User: The target is a bacterial protein-tyrosine-phosphatase: MHWLKNIFSKKEKVTLELLCCDMHSHLIPGIDDGAKDLEQSIEMIRAFKELGYKKIITTPHIMSDYYKNTPDIILNGLEKVKNELAKNHIEIEIEAAAEYYLDENFEEKIKTKKLLSFGKNYVLFELSMFSEPPHLANVIFELQVAGYTPVLAHPERYPYWHKNIDQYDELRSKGVLLQLNLLSLTGAYSAEVKKTAQKLIDFRKIDFCGSDAHSKFHLQLLSENLHLPYFHKLMALELLNKTL

The starting minibinder has 71 residues: MREVLEALKKYLKGEISLEELAKRLSEYFKKMSKEEIKKFAKEMVENFPEVRALTESDVYQLFLYIKEKYQ

The predicted pose of the binder on its target:
């Protein structure tokens, strides 16, 4: 009867307080395509708090040809955000890591062990959205030899895997943790991304979820859609977000 | 910009495939530089709520892929 009650109650909004921590967002002002300034950073953080989050780990882009950020740039920007939160009496725990684009500079930084990690030495990284990297397995191996636990961002968003659900099992068997984007369940990234996200939830192949919020609009869209059935199914998984 | 928006909306709704989207828009982006595509992607995201869930980086990567697929 419990699963039948969940089916009939799917119009209730999920509370993100149960998730506790968001681990993928772009809140550091002026350093990527996320928040433009401190005012936007604060507006977004208020929205996270209103959704029920207790902690944020924000992960700006590091992408050598586009977003030339360093850990120092990110952490200095985090201090500005923390100071502004204090001035506005906004109580929420916030840390920073990075969303690394898989490029040659990322691969070089693995060797020097200078990647900005979070939690249990997790490194969040993303791939080319439309061109499958041929050397991914080697990069995963090198991350693990360096002592990192690889976390692959938004695996449901890569079209080159949409017809190959077994690829996700292969990644997980190699020790890669998978981070689902919450907005994928809204259909905002495409119908095929939504279907893939649903399959990953049904097959229990998700370890983290994150907002990937770049603006207040993303958080509003999330809030408006928390009644959708697959948010309930997602929250029933044993997500690692609570351990952060 | 309207023609690109309408094709992109169909792709997001699942009415056309990524391959079909790329075929429809390849000539549109063929003569654009990477900088022109970046600017176009920013304007698309900022001005059209129908695609605002996509980021500037998302749209840039898509349009660059479309440009390069049928060179």
């Amino acid at each position: 009867m419990h699963w039948l009650k969940n089916i009939f109650s799917k119009k209730e909004k999920v509370t993100l307080e149960l998730l506790c921590c968001d681990m993928h967002s772009h809140l550091i002002p002026g350093i990527d395509d996320g928040a433009k300034d401190l005012e936007q950073s604060i507006e977004m953080i208020r929205a996270f708090k209103e959704l029920g989050y207790k902690k944020i780990i924000t992960t700006p882009h590091i992408m050598s040809d586009y977003y030339k950020n360093t850990p120092d740039i990110i952490l200095n920007g985090l201090e500005k955000v923390k100071n502004e939160l204090a001035k506005n009496h906004i109580e929420i725990e916030i840390e920073a890591a990075a969303e690394y684009y898989l490029d040659e500079n990322f691969e070089e930084k693995i060797k020097t062990k200078k990647l900005l990690s979070f939690g249990k030495n997790y490194v969040l990284f993303e791939l080319s959205m439309f061109s499958e990297p041929p050397h991914l397995a080697n990069v995963i191996f090198e991350l693990q030899v360096a002592g990192y636990t690889p976390v692959l961002a938004h695996p449901e968003r890569y079209p080159y895997w949409h017809k190959n659900i077994d690829q996700y099992d292969e990644l997980r068997s190699k020790g890669v943790l998978l981070q689902l984007n919450l907005l994928s369940l809204t259909g905002a990234y495409s119908a095929e991304v939504k279907k893939t996200a649903q399959k990953l939830i049904d097959f229990r192949k998700i370890d983290f979820c994150g907002s990937d919020a770049h603006s207040k609009f993303h958080l509003q869209l999330l809030s408006e859609n928390l009644h959708l059935p697959y948010f309930h199914k997602l929250m029933a998984l044993e997500l690692l977000n609570k351990t952060l | 910009m309207r023609e690109v928006l309408e094709a992109l909306k169909k792709y997001l709704k699942g009415e056309i495939s990524l391959e079909e989207l790329a075929k429809r828009l390849s000539e549109y982006f063929k003569k654009m530089s990477k900088e022109e595509i970046k600017k176009f992607a920013k304007e698309m995201v900022e001005n059209f709520p129908e695609v605002r869930a996509l980021t500037e980086s998302d749209v840039y990567q898509l349009f660059l892929y479309i440009k390069e697929k049928y060179q």

Where does it sit?

Advisor: It covers target loops bearing D33, Y66, Y67, F130 and A188 to S190, plus helical residues including R157, F217 and H218. The structures and binding effects here are all computed, so experiments might show something different. Each design is compared with the parent sequence, the best so far.

User: What does R52->E do to the binder?

Advisor: R52, in a loop, rests against target F217. The replacement is expected to make little difference. Glutamate only grazes F217, suggesting that this packing is dispensable here.

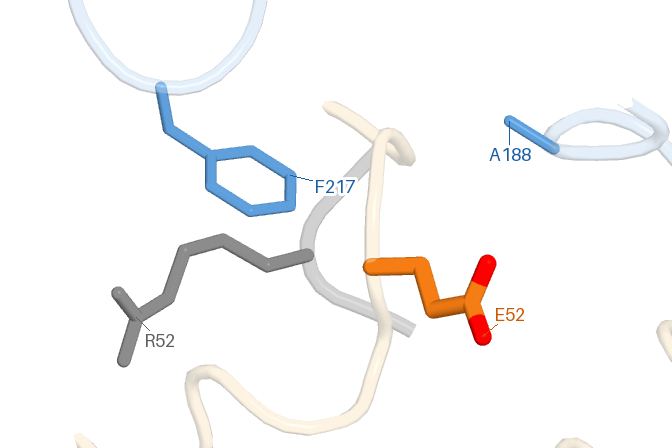
R52->E beside target A188 and F217, with the old side chain gray, the new one orange and target residues blue. In every panel, a dashed line is a polar contact in that particular model; the description keeps to bonds found in a majority of the models.

User: And P49->V?

Advisor: This loop proline just brushes target F217. No real change is expected. Valine packs against the ring, but binder E56 loses its hydrogen bond to target Y66, perhaps offsetting the gain.

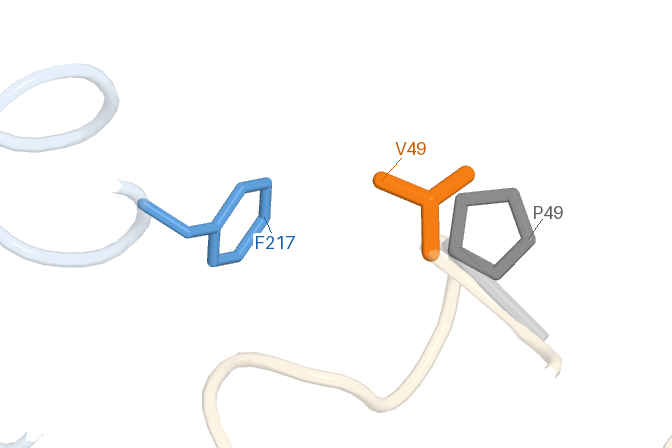
P49->V beside target F217.

User: What about Q61->M + Y65->Q in helix 4?

Advisor: Both original residues touch target F130, and Q61 also meets target M129, hydrogen-bonding to its backbone. The pair is expected to hurt. M61 lies against target M63 and Y101, while Q65 hydrogen-bonds to target Y101, S128 and the backbone of M129 and F130. Those bonds may not repay losing an aromatic ring and binder L62's contact with F130.

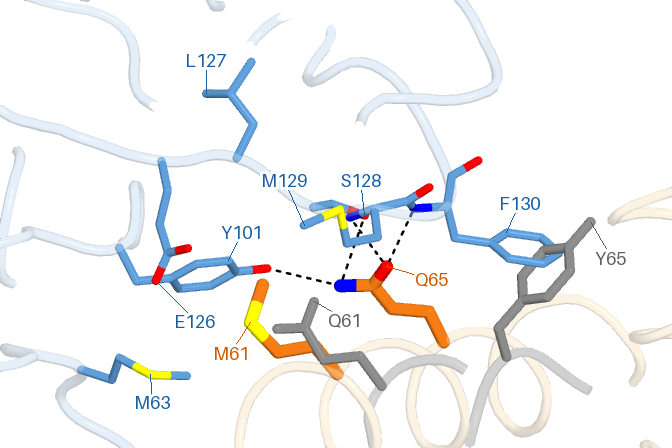
Q61->M + Y65->Q among target M63, Y101, S128, M129 and F130.

User: How does K38->R + R52->M + A53->D fare?

Advisor: K38 in helix 3 touches target Y66, R52 touches target F217, and loop residue A53 meets target A188 and H218. This design is expected to hurt. Most contacts persist, though M52 hardly reaches F217. Placing a charge against A188 may be costly, but that replacement is not isolated.

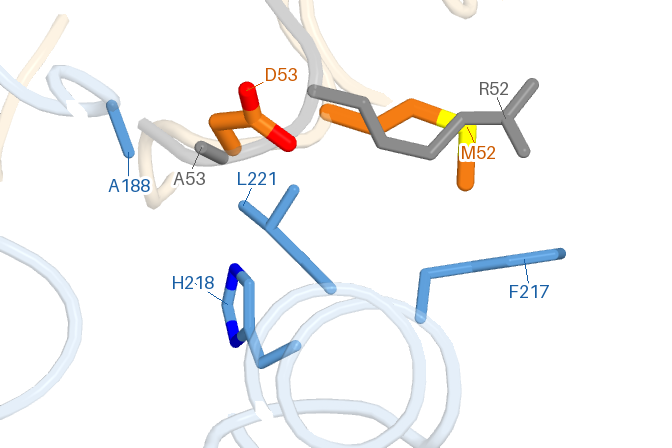
A53->D + R52->M near target A188, F217, H218 and L221.

User: What about A22->F + S57->N?

Advisor: A22 in helix 2 has no stable target contact, while S57 in helix 4 bonds through its backbone to target D33. Together the replacements are expected to help, and both enter the parent sequence. F22 reaches target F130, and N57 keeps the bond while adding target Y67, although binder Q61 loosens its hold. Covering more aromatic surface probably contributes, through either or both.

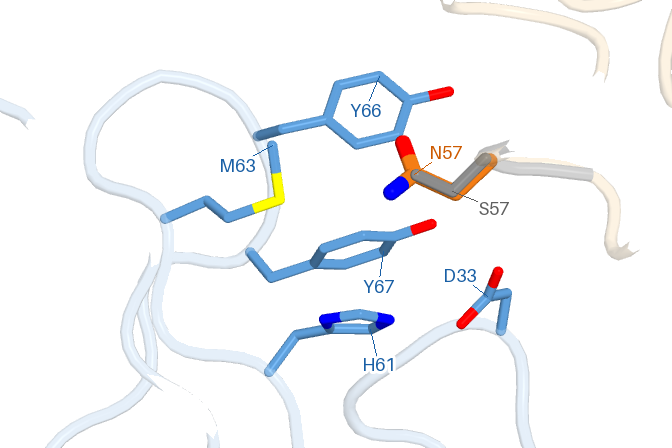
S57->N near target D33, Y66 and Y67.

User: And L18->S + E56->R + Y60->F?

Advisor: L18 in helix 2 lies against target F130 and P159. In helix 4, E56 skims target D33 and Y66, and Y60 rests on Y66. The combination is expected to hurt. R56 bonds to D33's backbone and F60 retains Y66, but S18 loses its partners. The missing hydrophobic packing is a plausible cause.

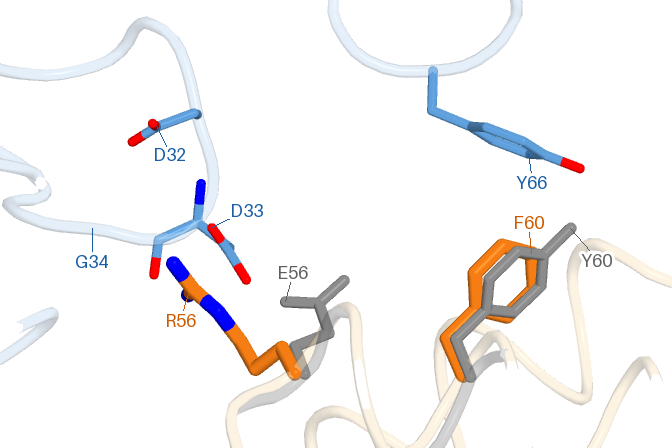
E56->R + Y60->F near target D32, D33, G34 and Y66.

User: What happens with L12->F + K38->E + N57->S?

Advisor: L12 in helix 1 touches target Y189 and S190 and shares a backbone hydrogen bond with target A191. K38 meets target Y66, and N57 meets target D33 and Y67. These replacements are expected to hurt badly. Of those contacts, only Y67 disappears, which hardly explains so large an effect.

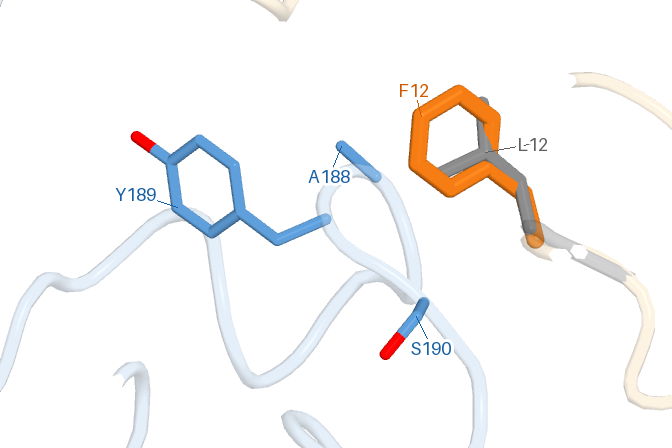
L12->F beside target A188, Y189 and S190.

User: And L54->A + L62->A + Y65->R?

Advisor: Loop residue L54 leans on target Y189, while L62 and Y65 in helix 4 cover target F130. This is expected to hurt greatly. No reliable bound arrangement emerges, possibly because both aromatic patches lose hydrophobic partners at once.

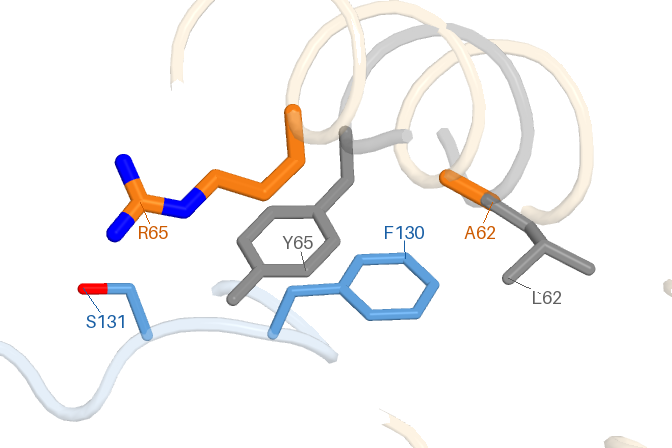
Y65->R + L62->A near target F130 and S131.

User: What does G14->V do?

Advisor: This loop glycine lightly touches target A191. Valine is expected to hurt, despite packing against A191. The contacts do not explain it; perhaps the turn needs a backbone shape that glycine adopts more easily.

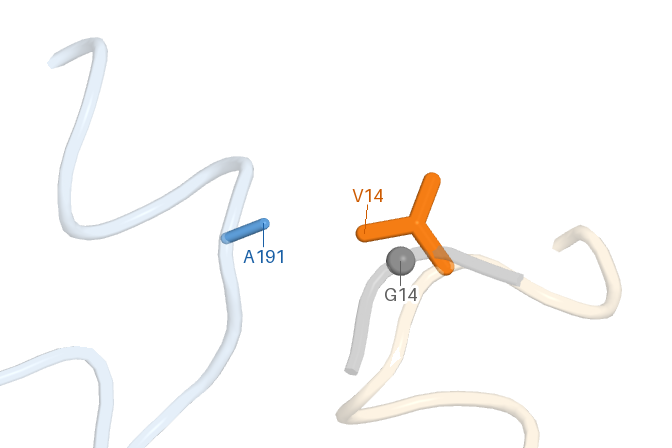
G14->V beside target A191.

User: How about A53->F + Q61->Y?

Advisor: A53 sits on target A188, its backbone bonded to target H218, while Q61 now only grazes target M63 and F130. The pair is expected to hurt severely. F53 adds target F217 and L221, and Y61 packs against M63. Contacts increase, so any explanation is tentative, but the rings may crowd the interface.

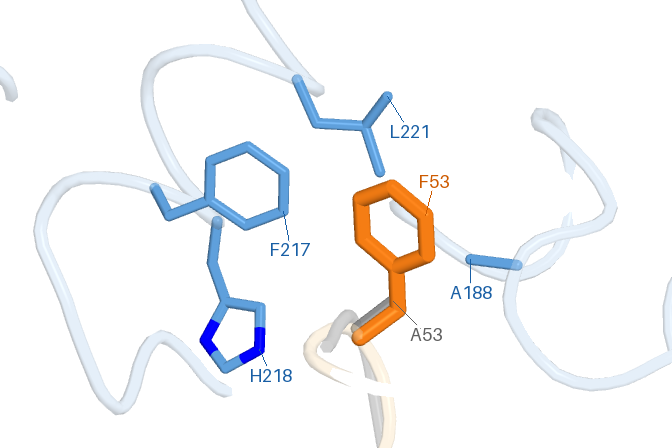
A53->F among target A188, F217, H218 and L221.

User: And L54->D + Y65->W?

Advisor: L54 contacts target Y189, and Y65 contacts target F130. Changing both is expected to hurt substantially. Tryptophan retains F130, but aspartate scarcely reaches Y189, and binder Y11 and L12 lose their packing on that loop. A charge in a hydrophobic position seems the likelier cause.

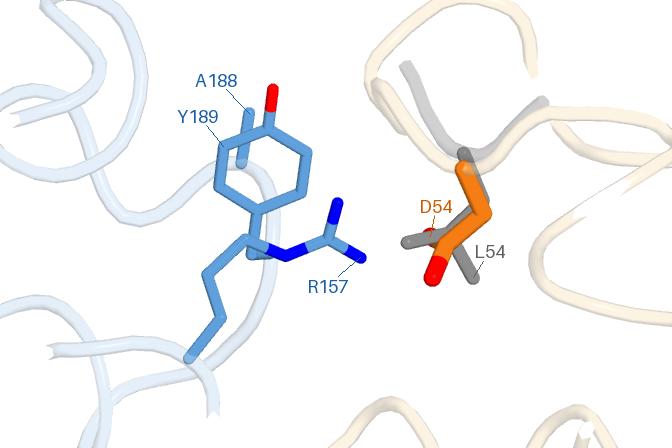
L54->D near target R157, A188 and Y189.

User: What about L12->K + D58->E + Q71->R?

Advisor: L12 holds target Y189 to A191, D58 in helix 4 forms a salt bridge with target R157, and terminal Q71 has no lasting target partner. This design is expected to hurt a great deal. K12 disengages, as do binder Y11 and L18. E58 keeps the bridge but approaches negatively charged target D212, so both lost packing and repulsion may contribute.

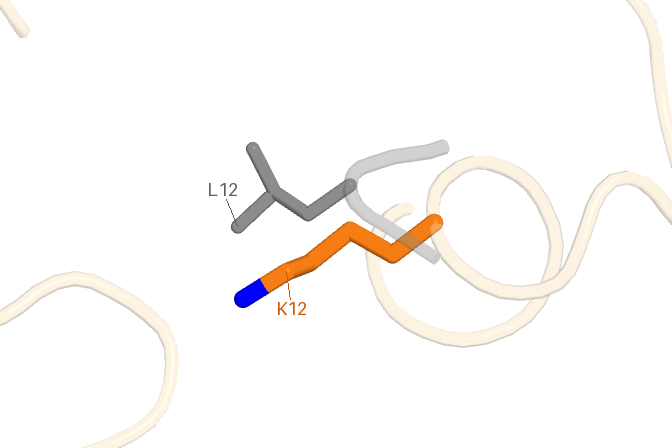
L12->K with the old binder overlaid on the new pose and no target residue close enough to draw.

User: And L12->I?

Advisor: Leucine touches target Y189 and S190 and bonds to the backbone of target A191. Isoleucine is expected to help, and it joins the parent sequence. It keeps Y189 and the bond while dropping S190. No added contact explains the gain, though its branched shape may fit better.

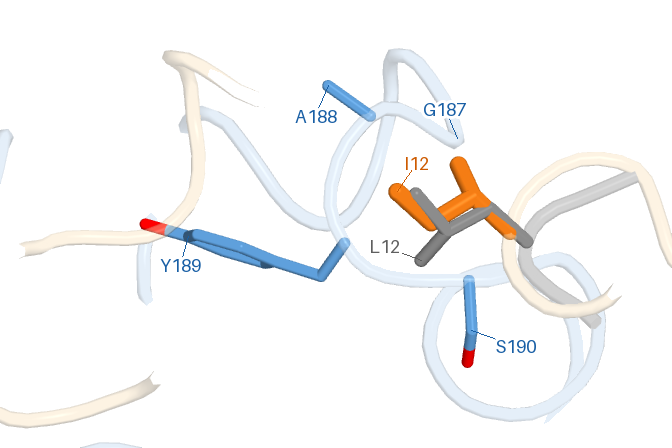
L12->I beside target G187, A188, Y189 and S190.

User: How does F40->L + R52->E + E56->P fare?

Advisor: F40 in helix 3 has no regular target contact. R52 meets target F217 and H218, and E56 now touches target D33 and hydrogen-bonds to target Y66. The set is expected to hurt sharply. E52 keeps its contacts, but P56 lacks the Y66 bond and binder I12 leaves target Y189. Since R52->E was neutral earlier, altered internal packing or the proline is more suspect.

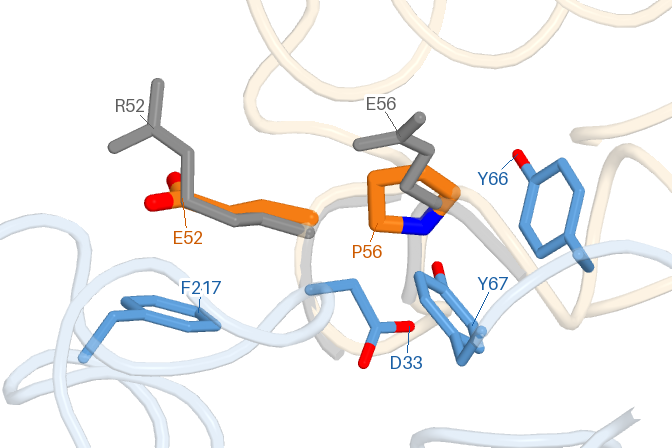
R52->E + E56->P near target D33, Y66, Y67 and F217.

User: What about L21->Q?

Advisor: L21 in helix 2 does not steadily touch the target. Glutamine is expected to hurt greatly. It makes no contact either, yet binder Y11 and I12 release target Y189 to A191. Leucine probably supports the core that positions helix 1.

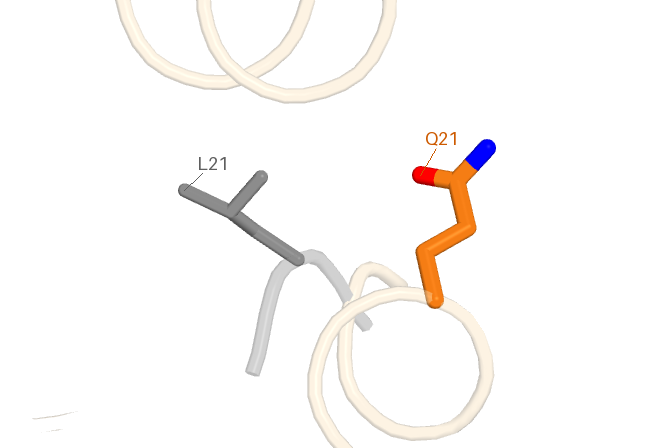
L21->Q with the old binder overlaid on the new pose and no target residue within drawing range.

User: And M44->L + E56->P?

Advisor: M44 in helix 3 lacks a stable target partner, while E56 meets target D33 and Y66. The pair is expected neither to help nor to hurt, so the parent sequence stays. Binder P56 and N57 lose their contacts, while A53 gains target Y189. Proline thus seems tolerable here, which points toward F40->L in the earlier design without proving it.

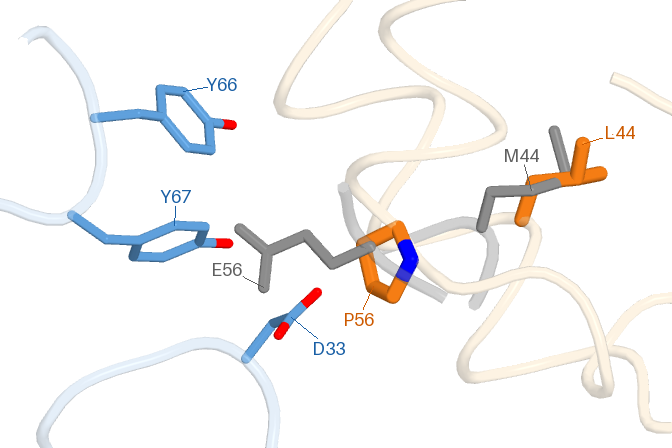
E56->P + M44->L with target D33, Y66 and Y67.

User: What does K9->V + F29->M + A41->G do?

Advisor: These residues, in helices 1, 2 and 3 respectively, make no persistent target contacts. The trio is expected to help and is carried forward. The new residues also stay off the target, but binder I12 gains target A188 and E56 forms a salt bridge with target K36. The helices may settle differently, though no single replacement can be credited.

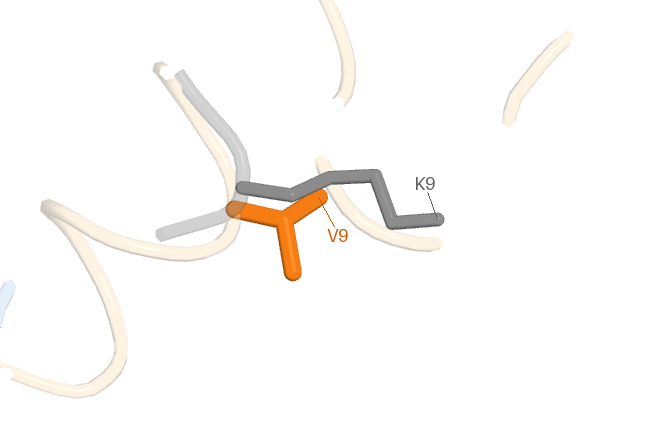
K9->V, with no target residue near enough to draw.

User: Which design is best overall, and what does this target want?

Advisor: The best carries K9->V + L12->I + A22->F + F29->M + A41->G + S57->N: MREVLEALVKYIKGEISLEELFKRLSEYMKKMSKEEIKKFGKEMVENFPEVRALTENDVYQLFLYIKEKYQ

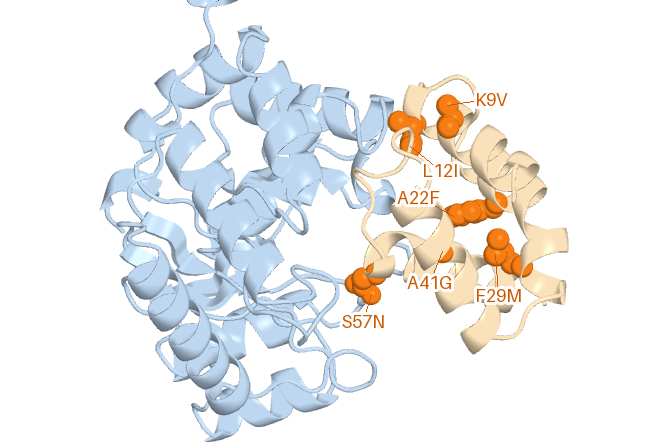
The final complex, with the target pale blue, the binder pale orange and side chains changed from the start as orange spheres.

It is predicted to bind far better than the start, with a confidently modelled interface.

The predictions favor hydrophobic cover for two target rings: binder L18, F22, L62 and Y65 around F130, and binder I12, a small A53 and L54 against Y189. Binder N57 and Y60 add packing on target Y67 and Y66. Among polar contacts, they favor a short acid at binder position 58 facing target R157, with hydrogen bonds from T55 and the N57 backbone to target D33, and from the R52 and A53 backbones to target H218. Binder side chains at 49, 52 and 56 appear more forgiving.

In the binder, the predictions favor keeping glycine at 14 and leucine at 21. Less certainly, because those replacements came in groups, they favor avoiding polar or charged residues at 12, 18 and 54, bulky rings at 12, 53 and 61, and a longer acid at 58.